User: The target is a CspA family cold shock protein from Rhodobacterales.

Target sequence: MMDGIVLWVDAESDKAMIWCSDHGDLAYVSSAEALVGTTTMPEVGTMVSIKTRIVNGIRFCYQLTPLQRNAAPELAQALRNIAAA

Starting minibinder: SLYKFLIDKLIEYANRFLKLKKVRKKFIKILKKAKKDKKNFTKETFEELIDIVRKFGKKPGLMSEDDTDFLIAAIKIAGTQAPDVRKEYFPNQ

Model: Every structure and binding outcome here is a prediction from modelling, not a measurement.

User: How does a candidate with Lys9Leu in binder helix 1 and Ile77Lys in helix 4 compare with its parent, the starting design?

Model: It is a far poorer predicted binder, with no reliable placement on the target. The parent's Ile77 rests against target Leu7, Trp8 and Met17, while Lys9 only grazes the target's His23 to Asp25 loop. Putting a charge into that hydrophobic patch is the likelier problem, though the edits are not separated.

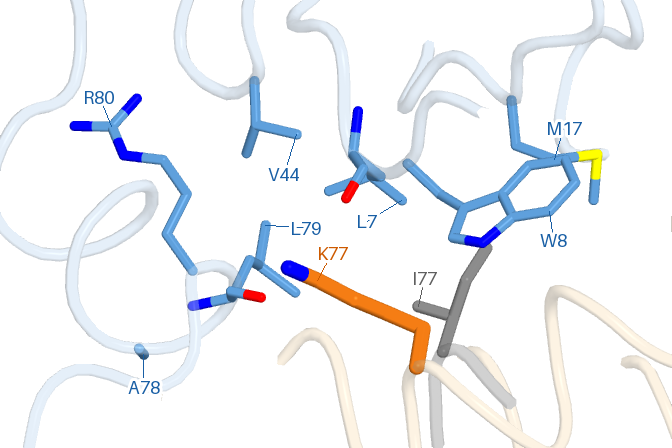
Ile77Lys laid onto the parent's pose near target Leu7, Trp8 and Met17, with the old side chain gray, the new one orange and target residues blue. Each close-up shows one of several predicted models, with close polar atoms joined by dashes; only those that persist from model to model count as bonds in the text.

User: What about Gln81Val, in helix 4?

Model: This makes a poorer predicted binder. Gln81 has no consistent partner, whereas valine meets target Leu79 and Ile82, and binder Leu2 also reaches Leu79. These added contacts do not explain the decline.

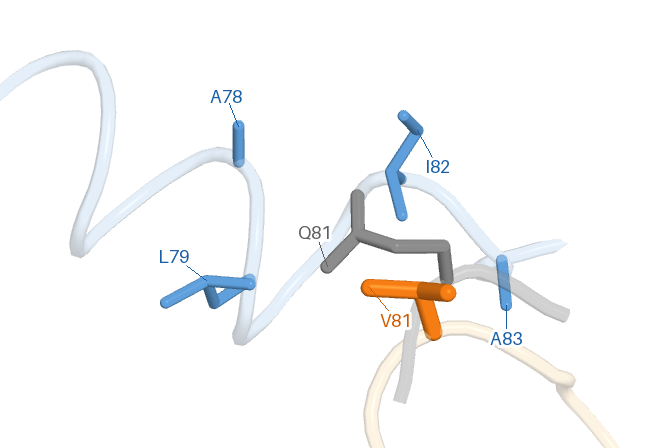
Gln81Val beside target Leu79 and Ile82.

User: And Phe17Leu in helix 1 with Phe70Met in helix 4?

Model: The pair gives a much poorer predicted binder. Phe17 covers target Gly57 and Ile58, but leucine reaches only Ile58. Met70 retains the contacts with target Met17, Tyr28 and Ile58. A flat ring may suit the exposed backbone at glycine better than leucine does, although either edit could be responsible.

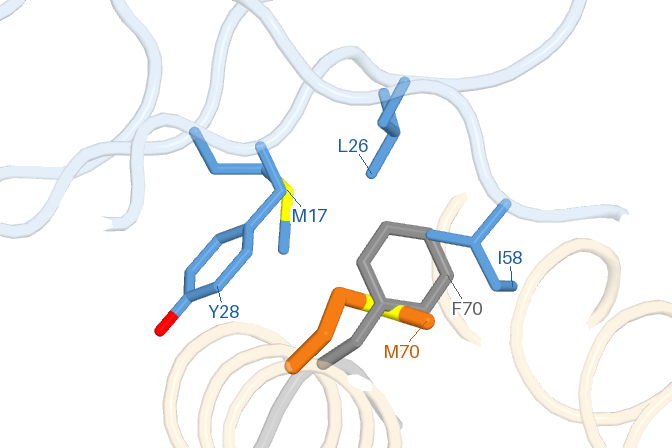
Phe70Met among target Met17, Tyr28 and Ile58.

User: What happens with Tyr13Leu in helix 1 and Asn92Ser in the binder's tail?

Model: The candidate is a far poorer predicted binder and cannot be positioned with confidence. Tyr13 hydrogen bonds to the backbone of target Leu26, which a leucine side chain cannot do. Asn92 has no lasting target contact, so suspicion falls mainly on losing the tyrosine.

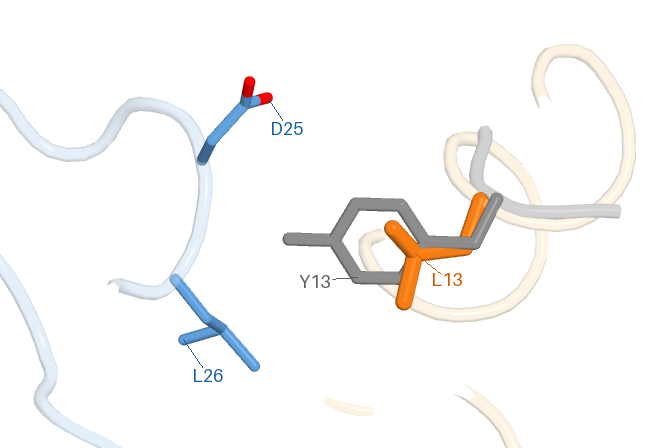
Tyr13Leu near target Asp25 and Leu26.

User: How about Gln81Met with Arg86Lys, in helix 5?

Model: It is a comparable predicted binder, so the parent stays. Met81 gains contacts with target Leu79 and Ile82, and Lys86 leans on target Ala83 where arginine only brushes Ala84. Extra contact with this end of the target seems to bring little.

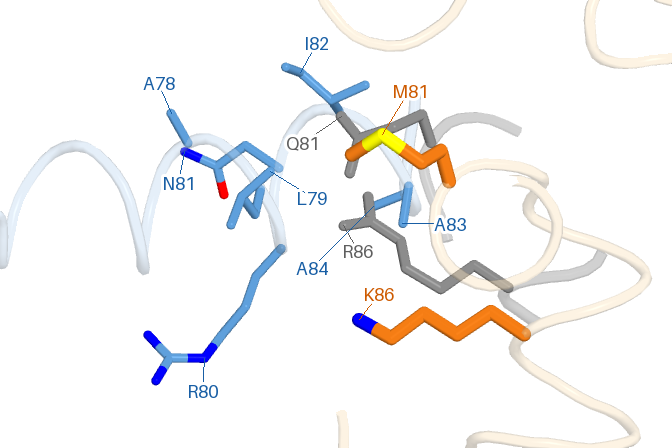
Gln81Met and Arg86Lys near target Leu79, Ile82, Ala83 and Ala84.

User: And Arg54Lys, in helix 3, with Asn92Ser?

Model: Predicted binding is essentially unchanged. Neither position engages the target steadily, before or after. The tolerance of Ser92 here strengthens the inference that Tyr13Leu does the damage in the earlier pair.

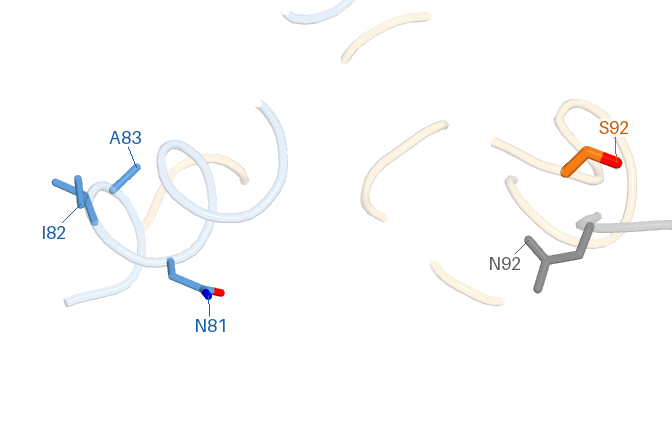
Asn92Ser with target Asn81, Ile82 and Ala83.

User: What does Arg16Asn do in helix 1?

Model: It yields a poorer predicted binder. Arg16 forms a salt bridge with target Asp25, lies against target Gly57 and hydrogen bonds to that glycine's backbone. Asparagine keeps none of this, presumably because it lacks both the reach and the charge.

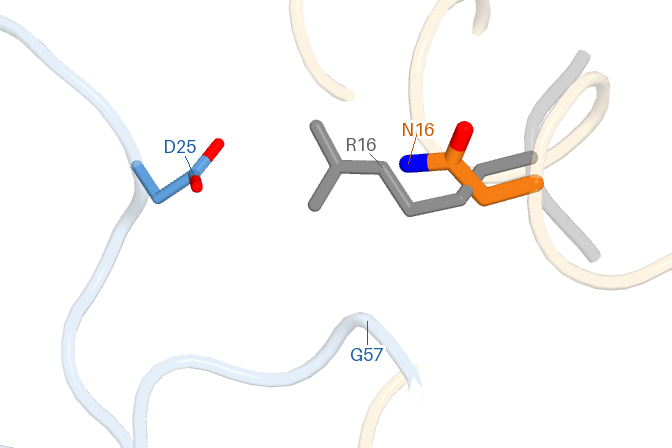
Arg16Asn near target Asp25 and Gly57.

User: What about Arg16Glu together with Phe70Tyr?

Model: That is a far poorer predicted binder. Glu16 gives up arginine's bonds and hardly reaches target Gly57, and its negative charge may repel target Asp25. Tyr70 keeps the ring's contacts and adds target Leu26, including a hydrogen bond to its backbone, while binder Lys9 pairs with Asp25. Those gains apparently cannot compensate.

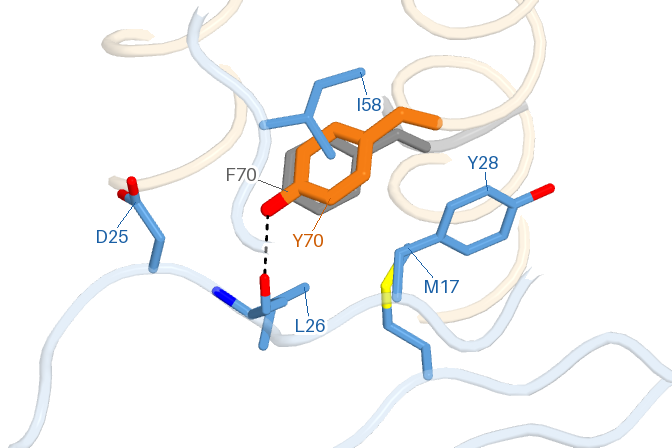
Phe70Tyr among target Met17, Leu26, Tyr28 and Ile58.

User: And Phe70Val alone?

Model: This is a better predicted binder and becomes the parent. Valine still touches target Tyr28 and Ile58 but no longer reaches target Met17. A compact hydrophobic group may settle more easily in this version of the interface, though the contacts alone do not account for the gain.

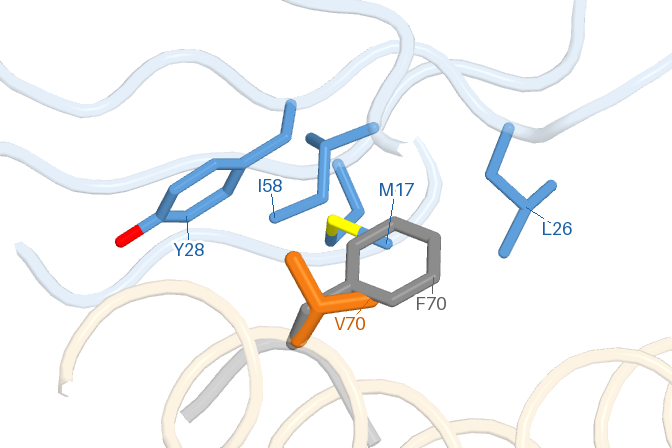
Phe70Val beside target Met17, Tyr28 and Ile58.

User: How do Phe5Asn in helix 1 and Asp67Gln in helix 4 fare?

Model: Together they make a better predicted binder, and both carry forward. Asn5 stays against target Trp19 but lets go of target His23. Where Asp67 only skims target Asn56 and Ile58, the longer, neutral glutamine hydrogen bonds to the Asn56 backbone and rests on Ile58.

The binder also shifts. Its Lys9 now lies against Trp19 and bonds to the backbones of target His23 and Gly24, while Tyr13 loses its bond to target Leu26. The benefit could come from either edit or from the rearrangement accompanying them.

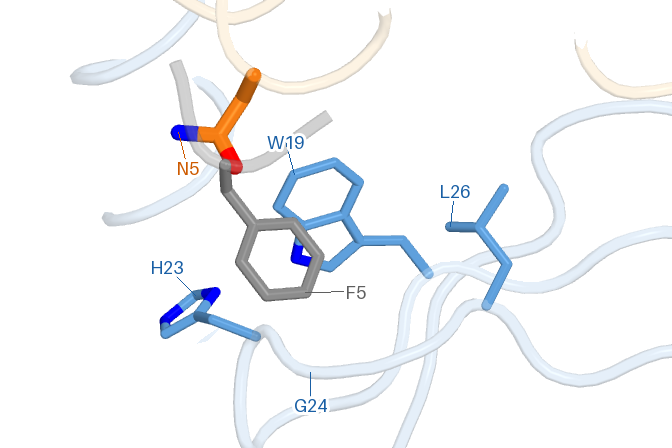
Phe5Asn near target Trp19 and His23.

User: What about Leu6Glu, in helix 1, with Arg16Asn?

Model: The result is a much poorer predicted binder. Leu6 sits against target Trp19, whereas glutamate merely grazes target Leu7 and Leu26, and Asn16 again forfeits arginine's contacts. The binder moves, taking its Leu2 and Lys9 off Trp19 too. Disrupting a hydrophobic cluster probably compounds the loss of the salt bridge.

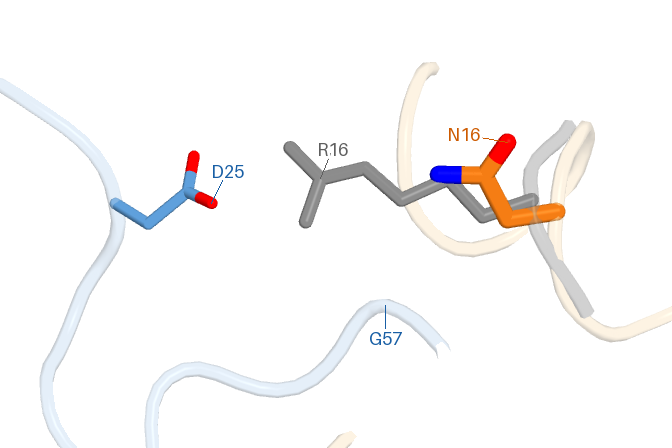
Arg16Asn with target Asp25 and Gly57.

User: And Leu2Lys in helix 1 with Asp66Ala in helix 4?

Model: As a predicted binder, it is about level with the parent, which stays. Lys2 loses leucine's contacts with target Trp19 and Ile82, and its backbone hydrogen bond moves from Ile82 to target Ala83. Ala66 keeps target Phe60 but leaves target Tyr28, which bonds to binder Asp69, perhaps offsetting the losses.

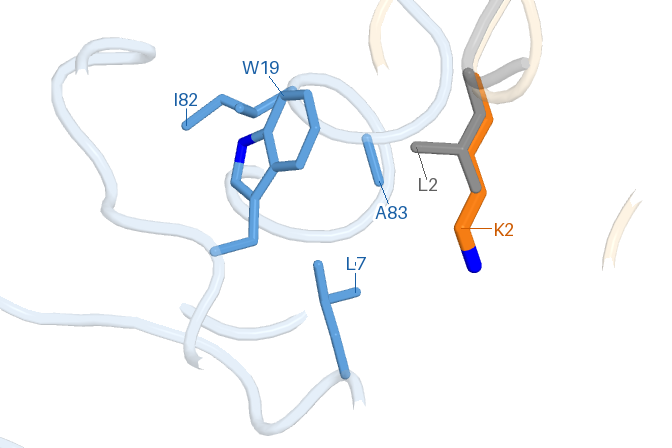
Leu2Lys near target Trp19, Ile82 and Ala83.

User: What comes of Leu6Ile with Gln67Tyr?

Model: They give a similar predicted binder and are not kept. Ile6 holds target Trp19 and adds target Leu26. Tyr67 preserves the bond to target Asn56's backbone and lies against both that residue and target Ile58. Each replacement seems able to do its predecessor's job.

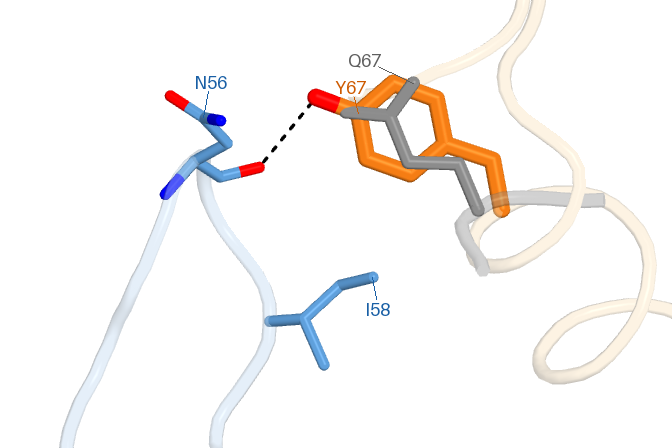
Gln67Tyr beside target Asn56 and Ile58.

User: How about Ser1Tyr, at the binder's N terminus, with Gln67Leu?

Model: This candidate is a far poorer predicted binder. Tyr1 leaves serine's partner, target Ala85, and scarcely meets target His23. Leu67 keeps target Ile58 but loses the bond to target Asn56. As the binder shifts, its Val70 comes off Ile58 and its Leu2 off target Ile82. Either edit might drive that movement.

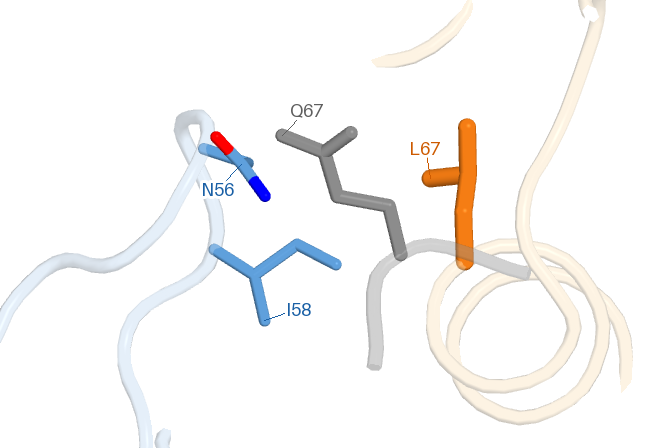
Gln67Leu near target Asn56 and Ile58.

User: What if Val70Phe restores the original ring?

Model: Predicted binding hardly changes, and Val70 stays. Phenylalanine adds target Met17 to valine's partners, Tyr28 and Ile58, and binder Tyr13 regains its bond to target Leu26. Valine's earlier advantage therefore appears to depend on the surrounding interface.

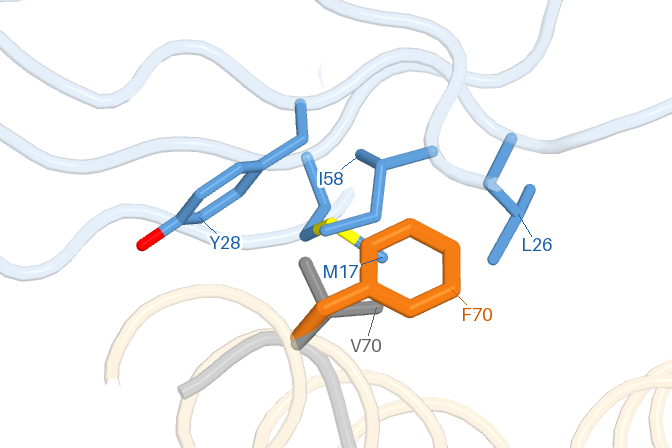
Val70Phe among target Met17, Tyr28 and Ile58.

User: And Phe17Asp?

Model: A far poorer predicted binder results. Aspartate loses the ring's hold on target Gly57 and Ile58. The binder repositions, breaking Gln67's bond to target Asn56 and Val70's contact with Ile58. This suggests that the hydrophobic ring helps seat both helices against that part of the target.

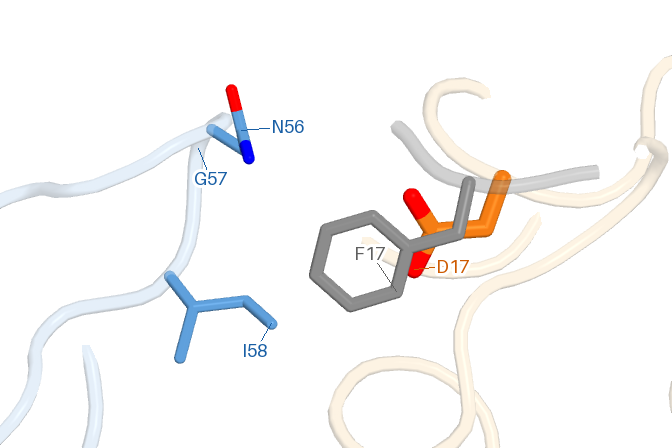
Phe17Asp near target Asn56, Gly57 and Ile58.

User: What does Gln67Met do?

Model: It leaves an equivalent predicted binder, so Gln67 remains. Methionine lies against target Asn56, giving up the hydrogen bond and the contact with target Ile58. The bond thus looks dispensable, perhaps provided the side chain still reaches Asn56.

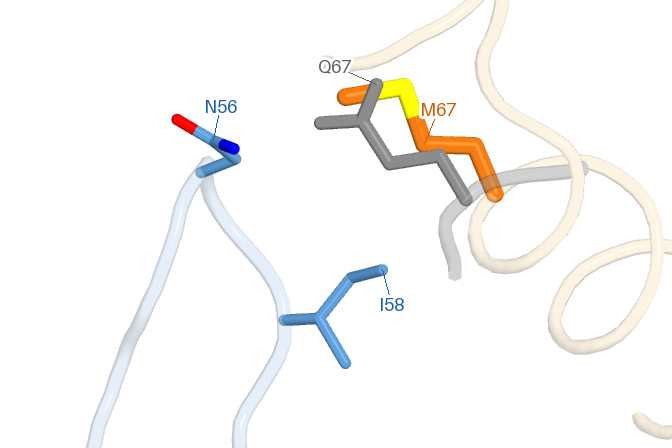
Gln67Met beside target Asn56 and Ile58.

User: What about Ile77Thr with Phe90Met, in the binder's tail?

Model: The pair produces a better predicted binder, which becomes the parent. Threonine, branched like isoleucine but smaller and more polar, keeps target Leu7, Trp8 and Met17. Position 90 has no stable target contact either way. Elsewhere, binder Leu6, Val70 and Ala73 gain target Leu26, Met17 and Tyr28, respectively. The helices may sit closer, but neither edit can be credited alone.

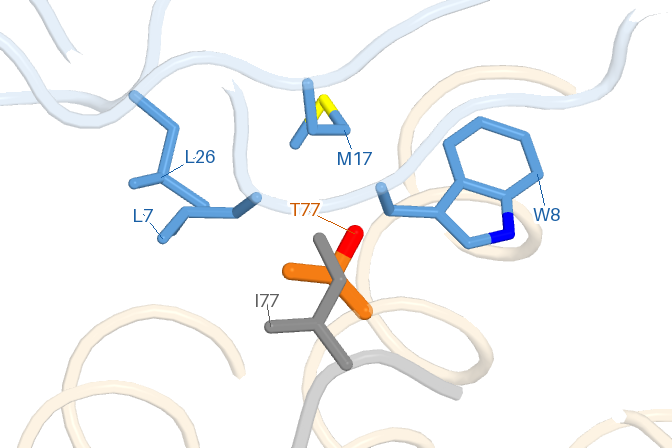
Ile77Thr against target Leu7, Trp8 and Met17.

User: And Ser1Met with Ala73Phe, in helix 4?

Model: That makes a poorer predicted binder. Met1 loses serine's faint touch on target Ile82 and Ala85. Phe73 adds target Lys15 to alanine's partners, Trp8, Met17 and Tyr28, but binder Val70 and Thr77 both lose Met17. The bulky ring may prop the helix away, though its effect is not isolated.

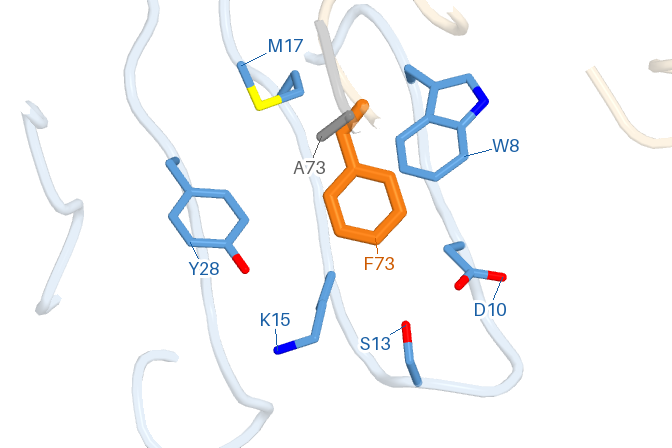
Ala73Phe among target Trp8, Lys15, Met17 and Tyr28.

User: Which candidate ranks highest overall?

Model: The one carrying Phe5Asn, Asp67Gln, Phe70Val, Ile77Thr and Phe90Met. It is a far better predicted binder than the start, with a confidently modelled interface.

Its sequence: SLYKNLIDKLIEYANRFLKLKKVRKKFIKILKKAKKDKKNFTKETFEELIDIVRKFGKKPGLMSEDQTDVLIAAIKTAGTQAPDVRKEYMPNQ

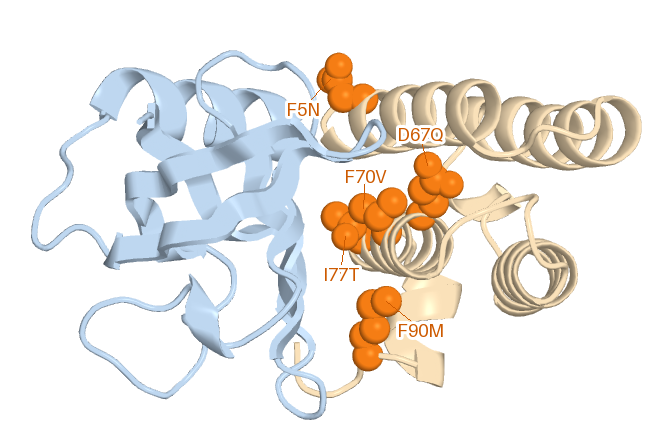
The whole final complex, with the target pale blue, the binder pale orange and side chains that differ from the start as orange spheres.

User: What does this target want from a binder?

Model: The predictions favor an interface carried by binder helices 1 and 4. On helix 1, the clearest preferences are long, positive Arg16 for target Asp25 and Gly57, and aromatic Phe17 over target Gly57 and Ile58. Leucine or isoleucine at binder position 6 suits target Trp19, alongside Asn5 and a Lys9 that reaches the neighboring target backbone.

On helix 4, they favor a long, neutral side chain at 67 that reaches target Asn56, valine or phenylalanine at 70 against target Tyr28 and Ile58, and compact, uncharged Ala73 and Thr77 facing target Trp8 and Met17.

They argue against shortening Arg16, putting a charge at 17 or placing valine at 81. With less certainty, because the evidence comes from paired edits, they also discourage charge at binder positions 6 and 77, bulk at 73, and leucine at 13, 17 or 67. Extra contacts alone, particularly around target Leu79 and Ile82, do not make a better predicted binder.